Designing a minibinder against a DUF465 protein

The surface this binder covered was a mostly helical face of a DUF465 domain-containing protein from Hyphomicrobiales, where leucines and a phenylalanine lay among charged side chains. Every structure and binding outcome here came from computer prediction, and none was measured in the lab.

The target: MSLSSHDLVEEFPGQAEQIRDLAAADLHFSNAVAAYTEVNREVLRIESEMEPASDEYLETLKKKRLRHLDEIHEKLLRQRHTGT

The starting binder, 94 residues long: MKKKKRKKRRRRRRREVYRAISEFLEELRGFEISIEAAFIVARLRQLLYIDDPSMLPRISELLEELSKFLPDNEEVQKKIEILRKKLEELMKEQ

The predicted pose of the binder on its target:
Amino acid sequence: MSLSSHDLVEEFPGQAEQIRDLAAADLHFSNAVAAYTEVNREVLRIESEMEPASDEYLETLKKKRLRHLDEIHEKLLRQRHTGT
Amino acid sequence: MKKKKRKKRRRRRRREVYRAISEFLEELRGFEISIEAAFIVARLRQLLYIDDPSMLPRISELLEELSKFLPDNEEVQKKIEILRKKLEELMKEQ
Repeated sequence: MSLSSHDLVEEFPGQAEQIRDLAAADLHFSNAVAAYTEVNREVLRIESEMEPASDEYLETLKKKRLRHLDEIHEKLLRQRHTGT
Repeated sequence: MKKKKRKKRRRRRRREVYRAISEFLEELRGFEISIEAAFIVARLRQLLYIDDPSMLPRISELLEELSKFLPDNEEVQKKIEILRKKLEELMKEQ
């Protein structure tokens, strides 16, 4: 059982090395990945009924998860545009 | 009563379009796509899961963004255009 496997990296197995390399090289990217991971874990716990939550709270949380994913993507684009 | 039937029919049509988009995204799994495209695919999947009609314009925008990171493949680009037209029709009905 892999407890670290519910991270962003597992959602992108073909790009796992690239994601790890970016996170190691860029603190802002690493922080965004951590924020996404934390929210995603909460969503997954609620959807598996391990934690009770209202439908409205869960929807708000899914939108927050999406915002974090947007931030990760924007940081990825900015790095590739300005850096190498 | 007629309101409930019309609302149910619109939701059903939205779900059908979402299914078509999801199937397209699954077809992309067989391609070697860039990390940028992979993140757009993930964002699209999360939007489809929320099932909120206010997200329709965002889904359309992301499909357009996705086309920029995919190979210049005529078949893929036409499929994106068809999906975006279906979304536009839904937005007019919502």

The binder's second helix made most of the starting contacts, running from the target's Arg80 and Gln15, past Leu69 and Leu66, to Lys62 and Glu59. Each design swapped binder residues in the baseline, the best design up to that point.

1. With lysine in place of Glu36, the predicted bond with the target was weaker than in the baseline. Glu36 had formed a salt bridge with the target's Arg80, so the swap probably turned attraction into repulsion. The design had no reliable pose and was dropped.

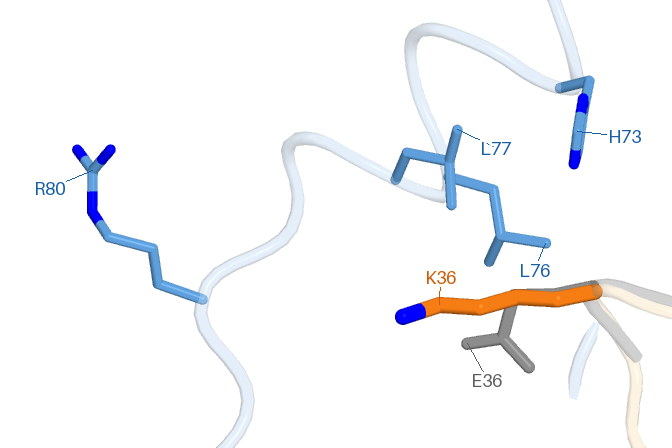
Lysine in place of Glu36 near the target's Arg80, with the old side chain gray, the new one orange and target residues blue. Only one of the repeated predictions is pictured each time, with dashes for its possible hydrogen bonds; only those that persist from model to model count as bonds in the text.

2. With serine in place of Ala38, tyrosine in place of Phe39 and lysine in place of Glu93, the binder was expected to bind less tightly. Ala38 and Phe39 had both rested on the target's Phe12, while Glu93, in the fourth helix, had no lasting contact. No dependable pose emerged, and no single swap could be blamed.

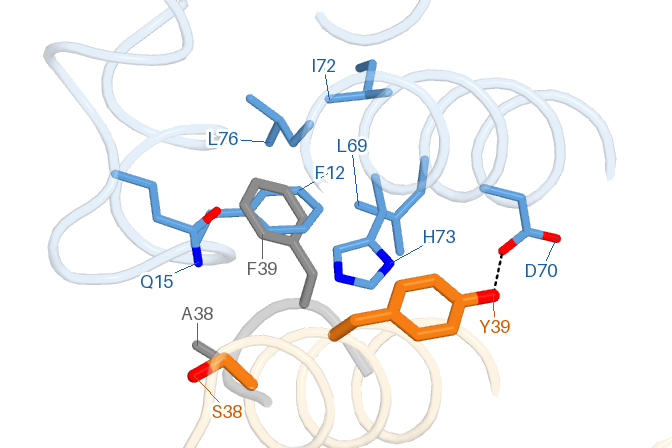
Tyrosine in place of Phe39 and serine in place of Ala38, with the target's Phe12, Leu69 and His73.

3. Given tyrosine in place of Phe39, aspartate in place of Tyr49 and leucine in place of Met55, the design was predicted to outperform the baseline. Tyr39 kept the ring's packing against the target's Phe12, Leu69 and His73 and added a hydrogen bond to Asp70. Where Tyr49 had only leaned on the target's Lys62, Asp49 formed salt bridges with Lys62 and Arg65, despite the like charge of nearby Glu47. Leu55 gave up methionine's contact with the target's Lys63. The new polar pairings plausibly helped, and all three swaps were carried forward.

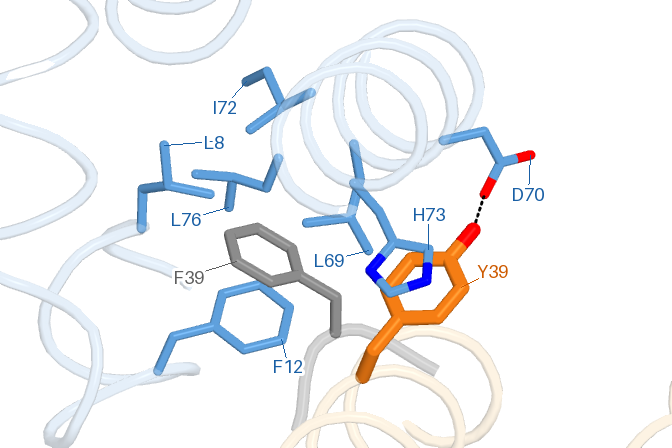
Tyrosine in place of Phe39, with the target's Phe12, Leu69, Asp70 and His73.

4. Glutamine in place of Arg45, with methionine in place of Gln46, seemed to diminish predicted affinity. Gln45 lost arginine's salt bridge to the target's Glu11. Met46 nestled against the target's Leu66 and Leu69 but could not reproduce glutamine's hydrogen bonds to Tyr36 and Arg65. The extra nonpolar contact apparently did not repay these losses.

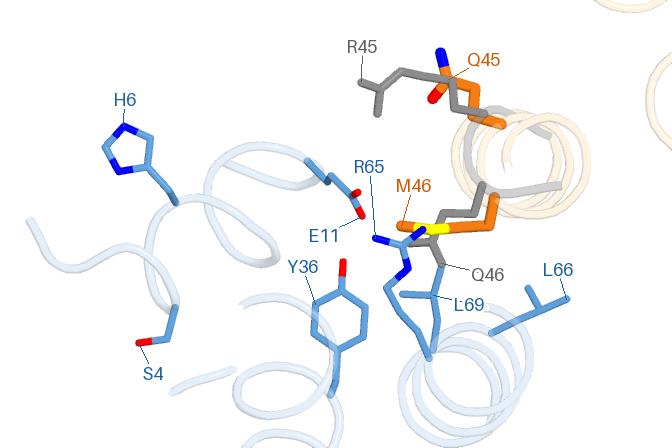
Methionine in place of Gln46 and glutamine in place of Arg45, with the target's Glu11, Tyr36 and Arg65.

5. With leucine in place of Tyr39, serine in place of Ile50 and glutamine in place of Arg58, computed affinity fell sharply. The design could not be placed reliably on the target. Leucine lacked the hydroxyl that had bonded to the target's Asp70, and serine offered little to replace isoleucine's packing along Glu59, Lys62 and Lys63. Either could have mattered, whereas Arg58 had held no persistent contact in the baseline.

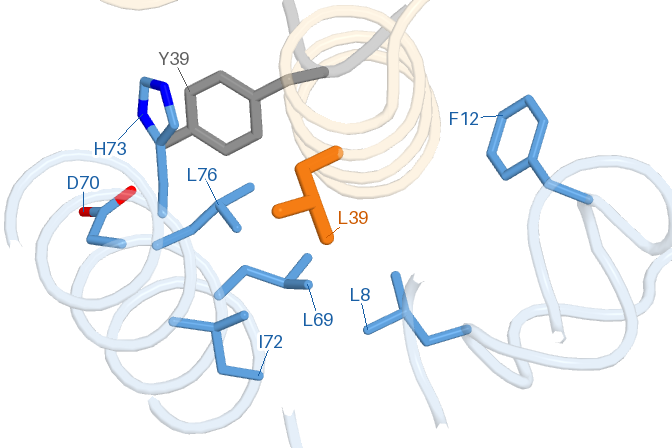
Leucine in place of Tyr39, with the target's Phe12, Leu69, Asp70 and His73.

6. With phenylalanine in place of Ala38 and glutamine in place of Arg45, the modelled bond was weaker than in the baseline. The large ring reached the target's Leu8, Phe12 and Gln15, but the binder shifted and its Tyr39 lost the hydrogen bond to the target's Asp70. Gln45 only grazed the target's Glu11. Both designs with Gln45 had lost that salt bridge and fared worse, though neither tested the swap alone.

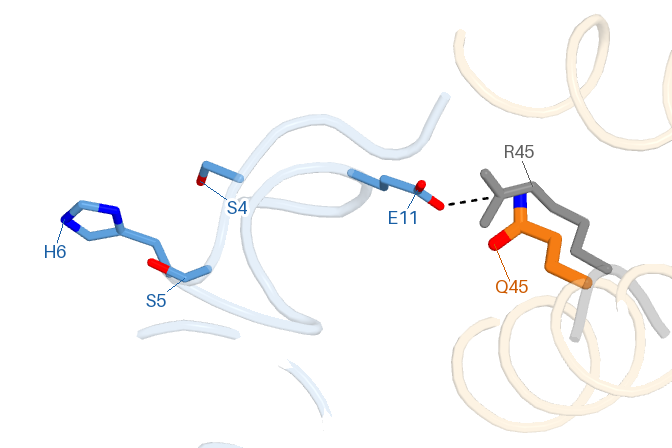
Glutamine in place of Arg45, with the target's Ser5, His6 and Glu11.

7. With glutamine in place of Asp49, phenylalanine in place of Ile50 and glutamate in place of Asp51, the binder was expected to bind less tightly. Gln49 hydrogen-bonded to the target's His6 and Arg65 but forfeited the salt bridges to Lys62 and Arg65, a likely cost. Phe50 extended its packing to the target's Leu66, while Glu51, in a loop, lost a faint contact with Glu59. The baseline stood.

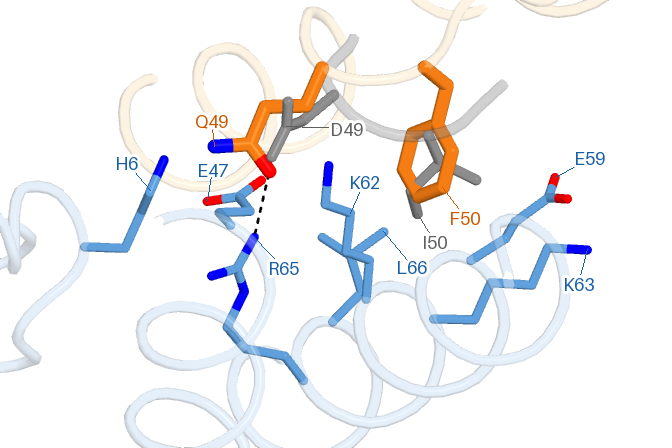
Glutamine in place of Asp49 and phenylalanine in place of Ile50, with the target's His6, Lys62, Arg65 and Leu66.

8. Histidine in place of Asp52, with valine in place of Ile59, was predicted to outperform the baseline. The loop lost its salt bridge to the target's Lys63, and His52 just brushed the target's Glu59. Binder position 59, in the third helix, stayed out of the interface, while Gln46 gained packing on the target's Leu66 and Leu69. Removing a negative charge near Glu59 may have helped, but the contacts gave no clear explanation. Both swaps were kept.

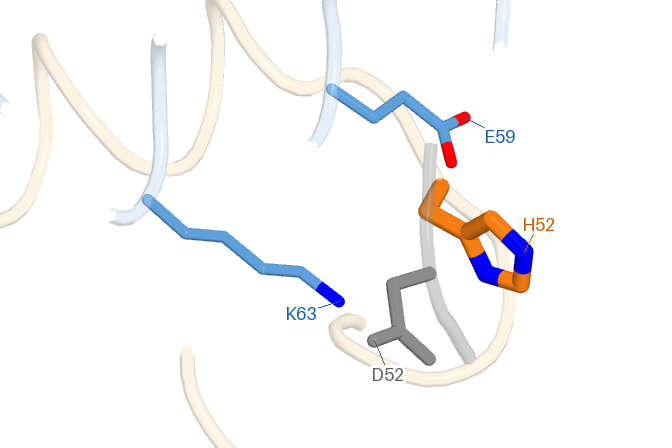
Histidine in place of Asp52, with the target's Glu59 and Lys63.

9. Glutamine in place of Arg29, with arginine in place of Tyr39, seemed to diminish predicted affinity greatly. Arg29, in the first helix, had hydrogen-bonded to the backbone of the target's Glu10. Arg39 could in principle have paired with the target's Asp70, but no trustworthy pose appeared. A flexible, charged chain was perhaps a poor substitute for a ring lying against the target's His73.

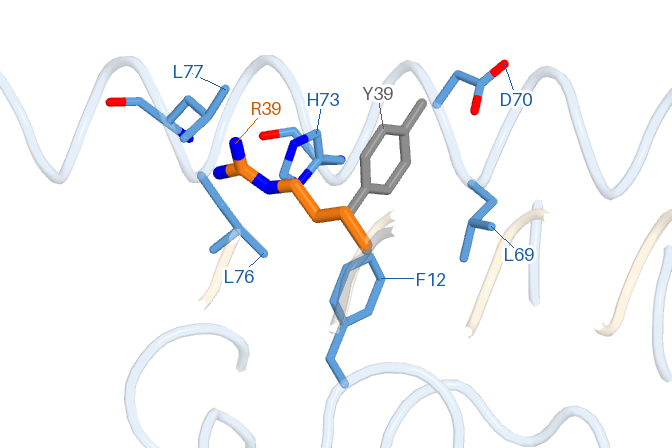
Arginine in place of Tyr39, laid onto the baseline's pose, with the target's Asp70 and His73.

10. With leucine in place of Ile35, computed affinity stayed about where it was. Isoleucine had rested on the target's Arg80, and leucine lay against Phe12, Gln15 and His73 instead. The exchange brought no evident advantage, so Ile35 remained.

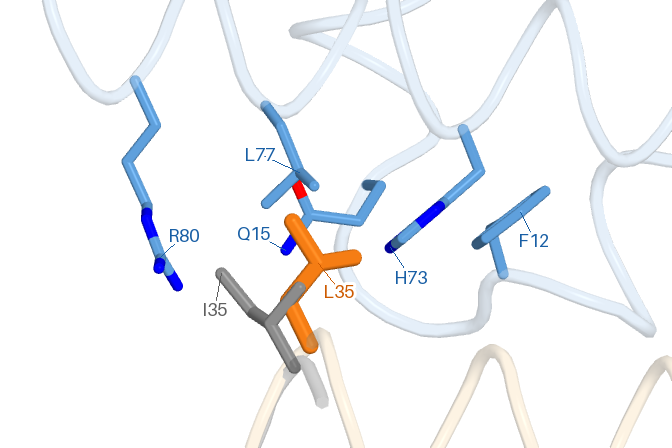
Leucine in place of Ile35, with the target's Phe12, Gln15, His73 and Arg80.

11. With lysine in place of Tyr39 and asparagine in place of Asp49, the predicted bond was far weaker than in the baseline. The design had no credible pose. It removed both the ring beside the target's His73 and the charge that had paired with Lys62 and Arg65. Asparagine, although similar to aspartate in shape, could not form salt bridges.

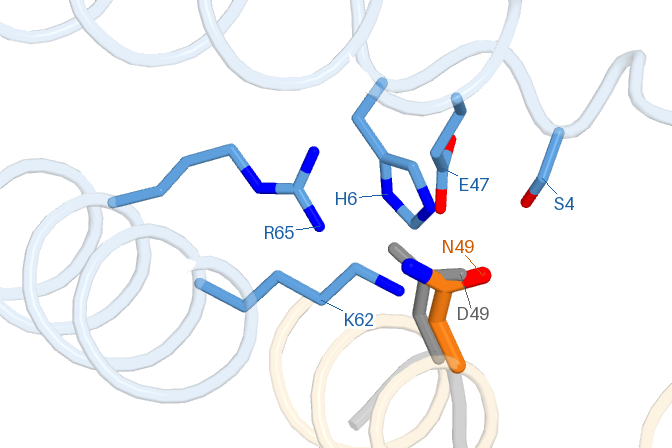
Asparagine in place of Asp49, laid onto the baseline's pose, with the target's His6, Lys62 and Arg65.

12. With serine in place of Ala42 and tryptophan in place of Asp49, the binder was expected to bind much less tightly. Its position on the target was again uncertain. Ala42 had sat against the target's Glu11, and tryptophan put a bulky, neutral ring where aspartate had met Lys62 and Arg65. That lost charge was a plausible cause, though serine may have contributed.

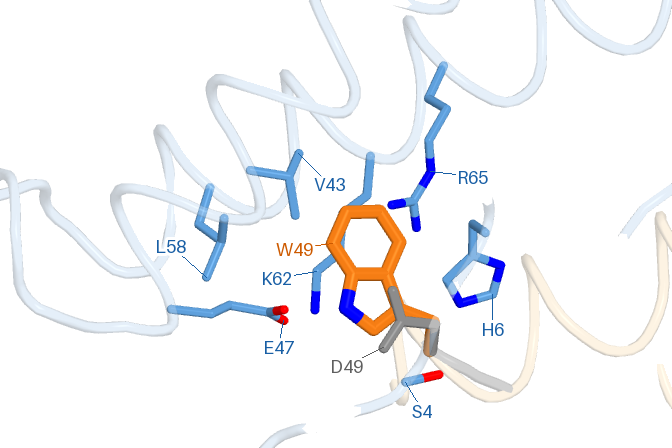
Tryptophan in place of Asp49, laid onto the baseline's pose, with the target's His6, Glu47, Lys62 and Arg65.

13. Serine in place of Ala38, this time alone, was predicted to outperform the baseline. Alanine had only skimmed the target's Glu11, whereas serine settled against Pro13 in a target loop. A small polar side chain apparently suited this spot, and the swap was kept. Both Ser38 and Tyr39 had been in design 2, so that setback may have come from Lys93 or from the different surrounding sequence.

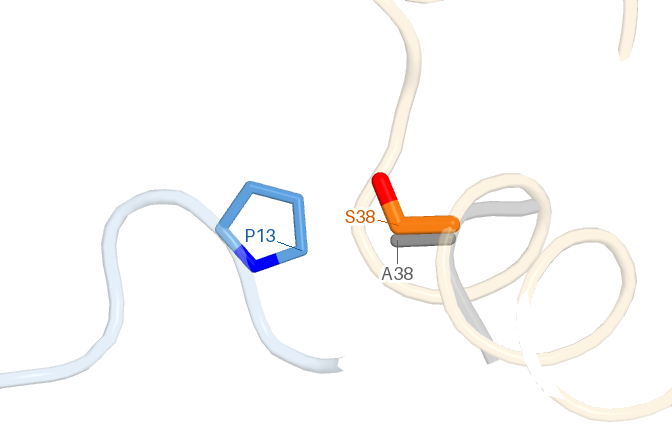
Serine in place of Ala38, with the target's Pro13.

14. Leucine in place of Ile35, now alongside Ser38, seemed to diminish predicted affinity. Leucine kept isoleucine's contacts with the target's Gln15 and Arg80 and added Phe12, His73, Leu76 and Leu77. Farther along, however, the binder's Gln46 left the target's Leu69, and its His52 left the target's Glu59. A swap that was neutral in design 10 may have unsettled the helix on this baseline.

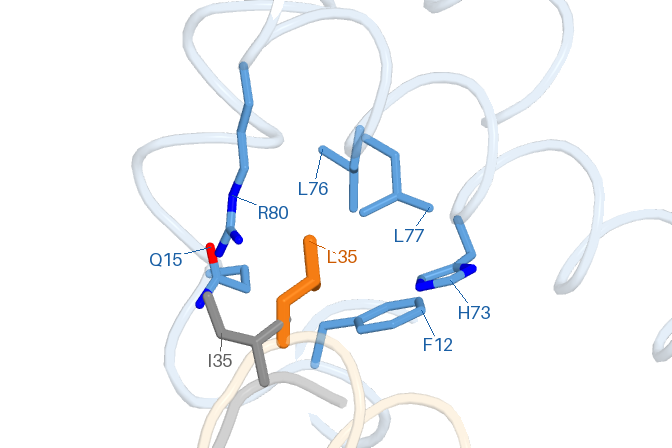
Leucine in place of Ile35, with the target's Phe12, Gln15, His73, Leu76, Leu77 and Arg80.

15. With alanine in place of Lys85, computed affinity was essentially unchanged. Neither side chain engaged the target from this position in the fourth helix, which probably explained the indifference. The swap was not adopted.

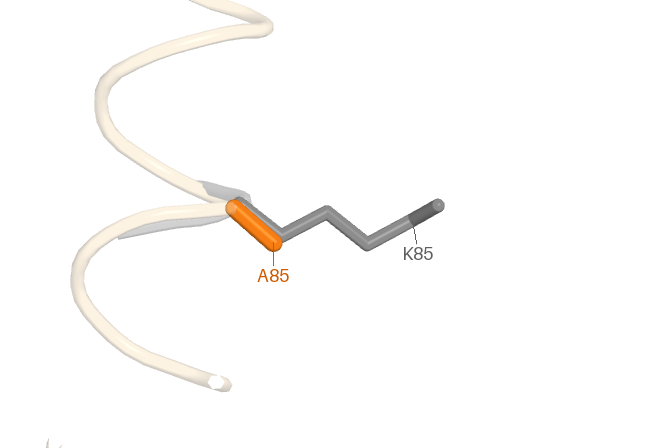
Alanine in place of Lys85, with no target residue close enough to be drawn.

16. With leucine in place of Ile35 and glutamate in place of Ile82, the modelled bond was weaker than in the baseline. Leu35 traded the target's Arg80 for Phe12 and His73, and position 82 stayed clear of the target. The binder's Gln46 and His52 lost the same contacts as in design 14, so leucine alone could have accounted for the decline.

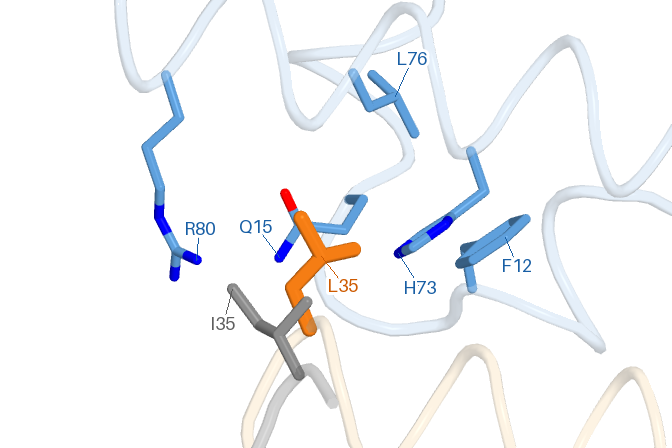
Leucine in place of Ile35, with the target's Phe12, Gln15, His73 and Arg80.

17. With glutamate in place of Arg13, lysine in place of Ala20 and leucine in place of Ile35, the binder was expected to bind less tightly. Neither first-helix position held on to the target before or after. Leu35 added the target's His73 to Gln15 and Arg80, but the binder's Gln46 again came away from the target's Leu69, which suggested the same difficulty with leucine.

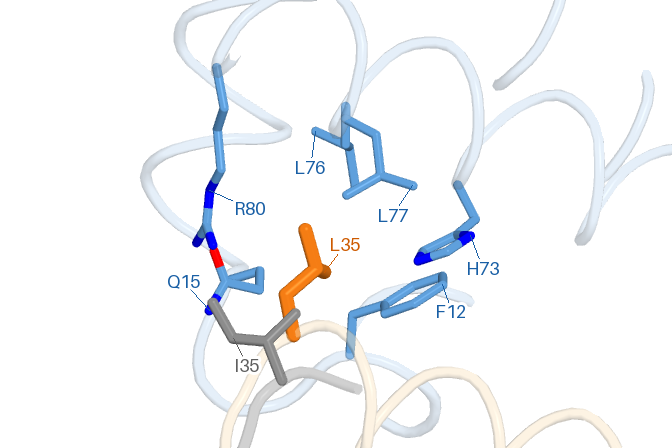
Leucine in place of Ile35, with the target's Gln15, His73 and Arg80.

Design 13 was the best overall, with a confidently modelled interface and far better predicted binding than the start. It carried Ser38, Tyr39, Asp49, His52, Leu55 and Val59.

Its sequence: MKKKKRKKRRRRRRREVYRAISEFLEELRGFEISIEASYIVARLRQLLDIDHPSLLPRVSELLEELSKFLPDNEEVQKKIEILRKKLEELMKEQ

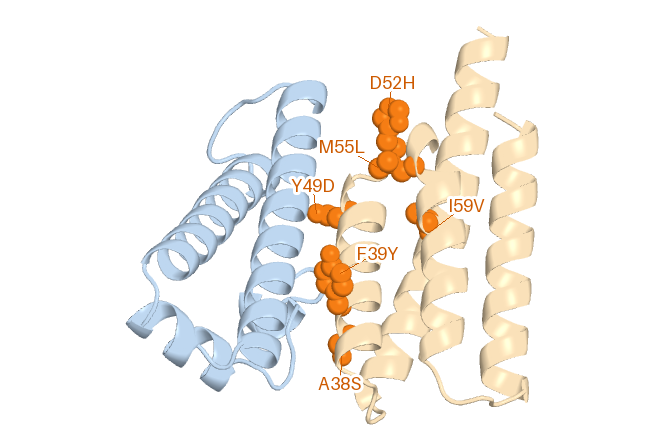
The final complex, with the target pale blue, the binder pale orange and side chains that differ from the start as orange spheres.

The predictions favored a binder whose second helix matched the target's polar groups around a few packing contacts. They favored tyrosine at binder position 39 for the target's Asp70 and His73, aspartate at 49 for Lys62 and Arg65, arginine at 45 for Glu11, and glutamine at 46 for Glu11, Tyr36 and Arg65. Support for these came from combined swaps. Small serine at 38 and isoleucine at 35 had been tested singly. In the final model, the binder's Arg29 and Arg43 also paired with the target's Glu10 and Asp70, while its Leu47 and Ile50 covered the target's Leu66, Lys62 and Lys63.

The predictions argued against lysine at binder position 36 near the target's Arg80, against losing the ring at 39, and against neutralizing 45 or 49. Extra nonpolar contact at 35, 38, 46 or 50 never improved predicted binding, and was best avoided when it came at the expense of pairings elsewhere along the helix.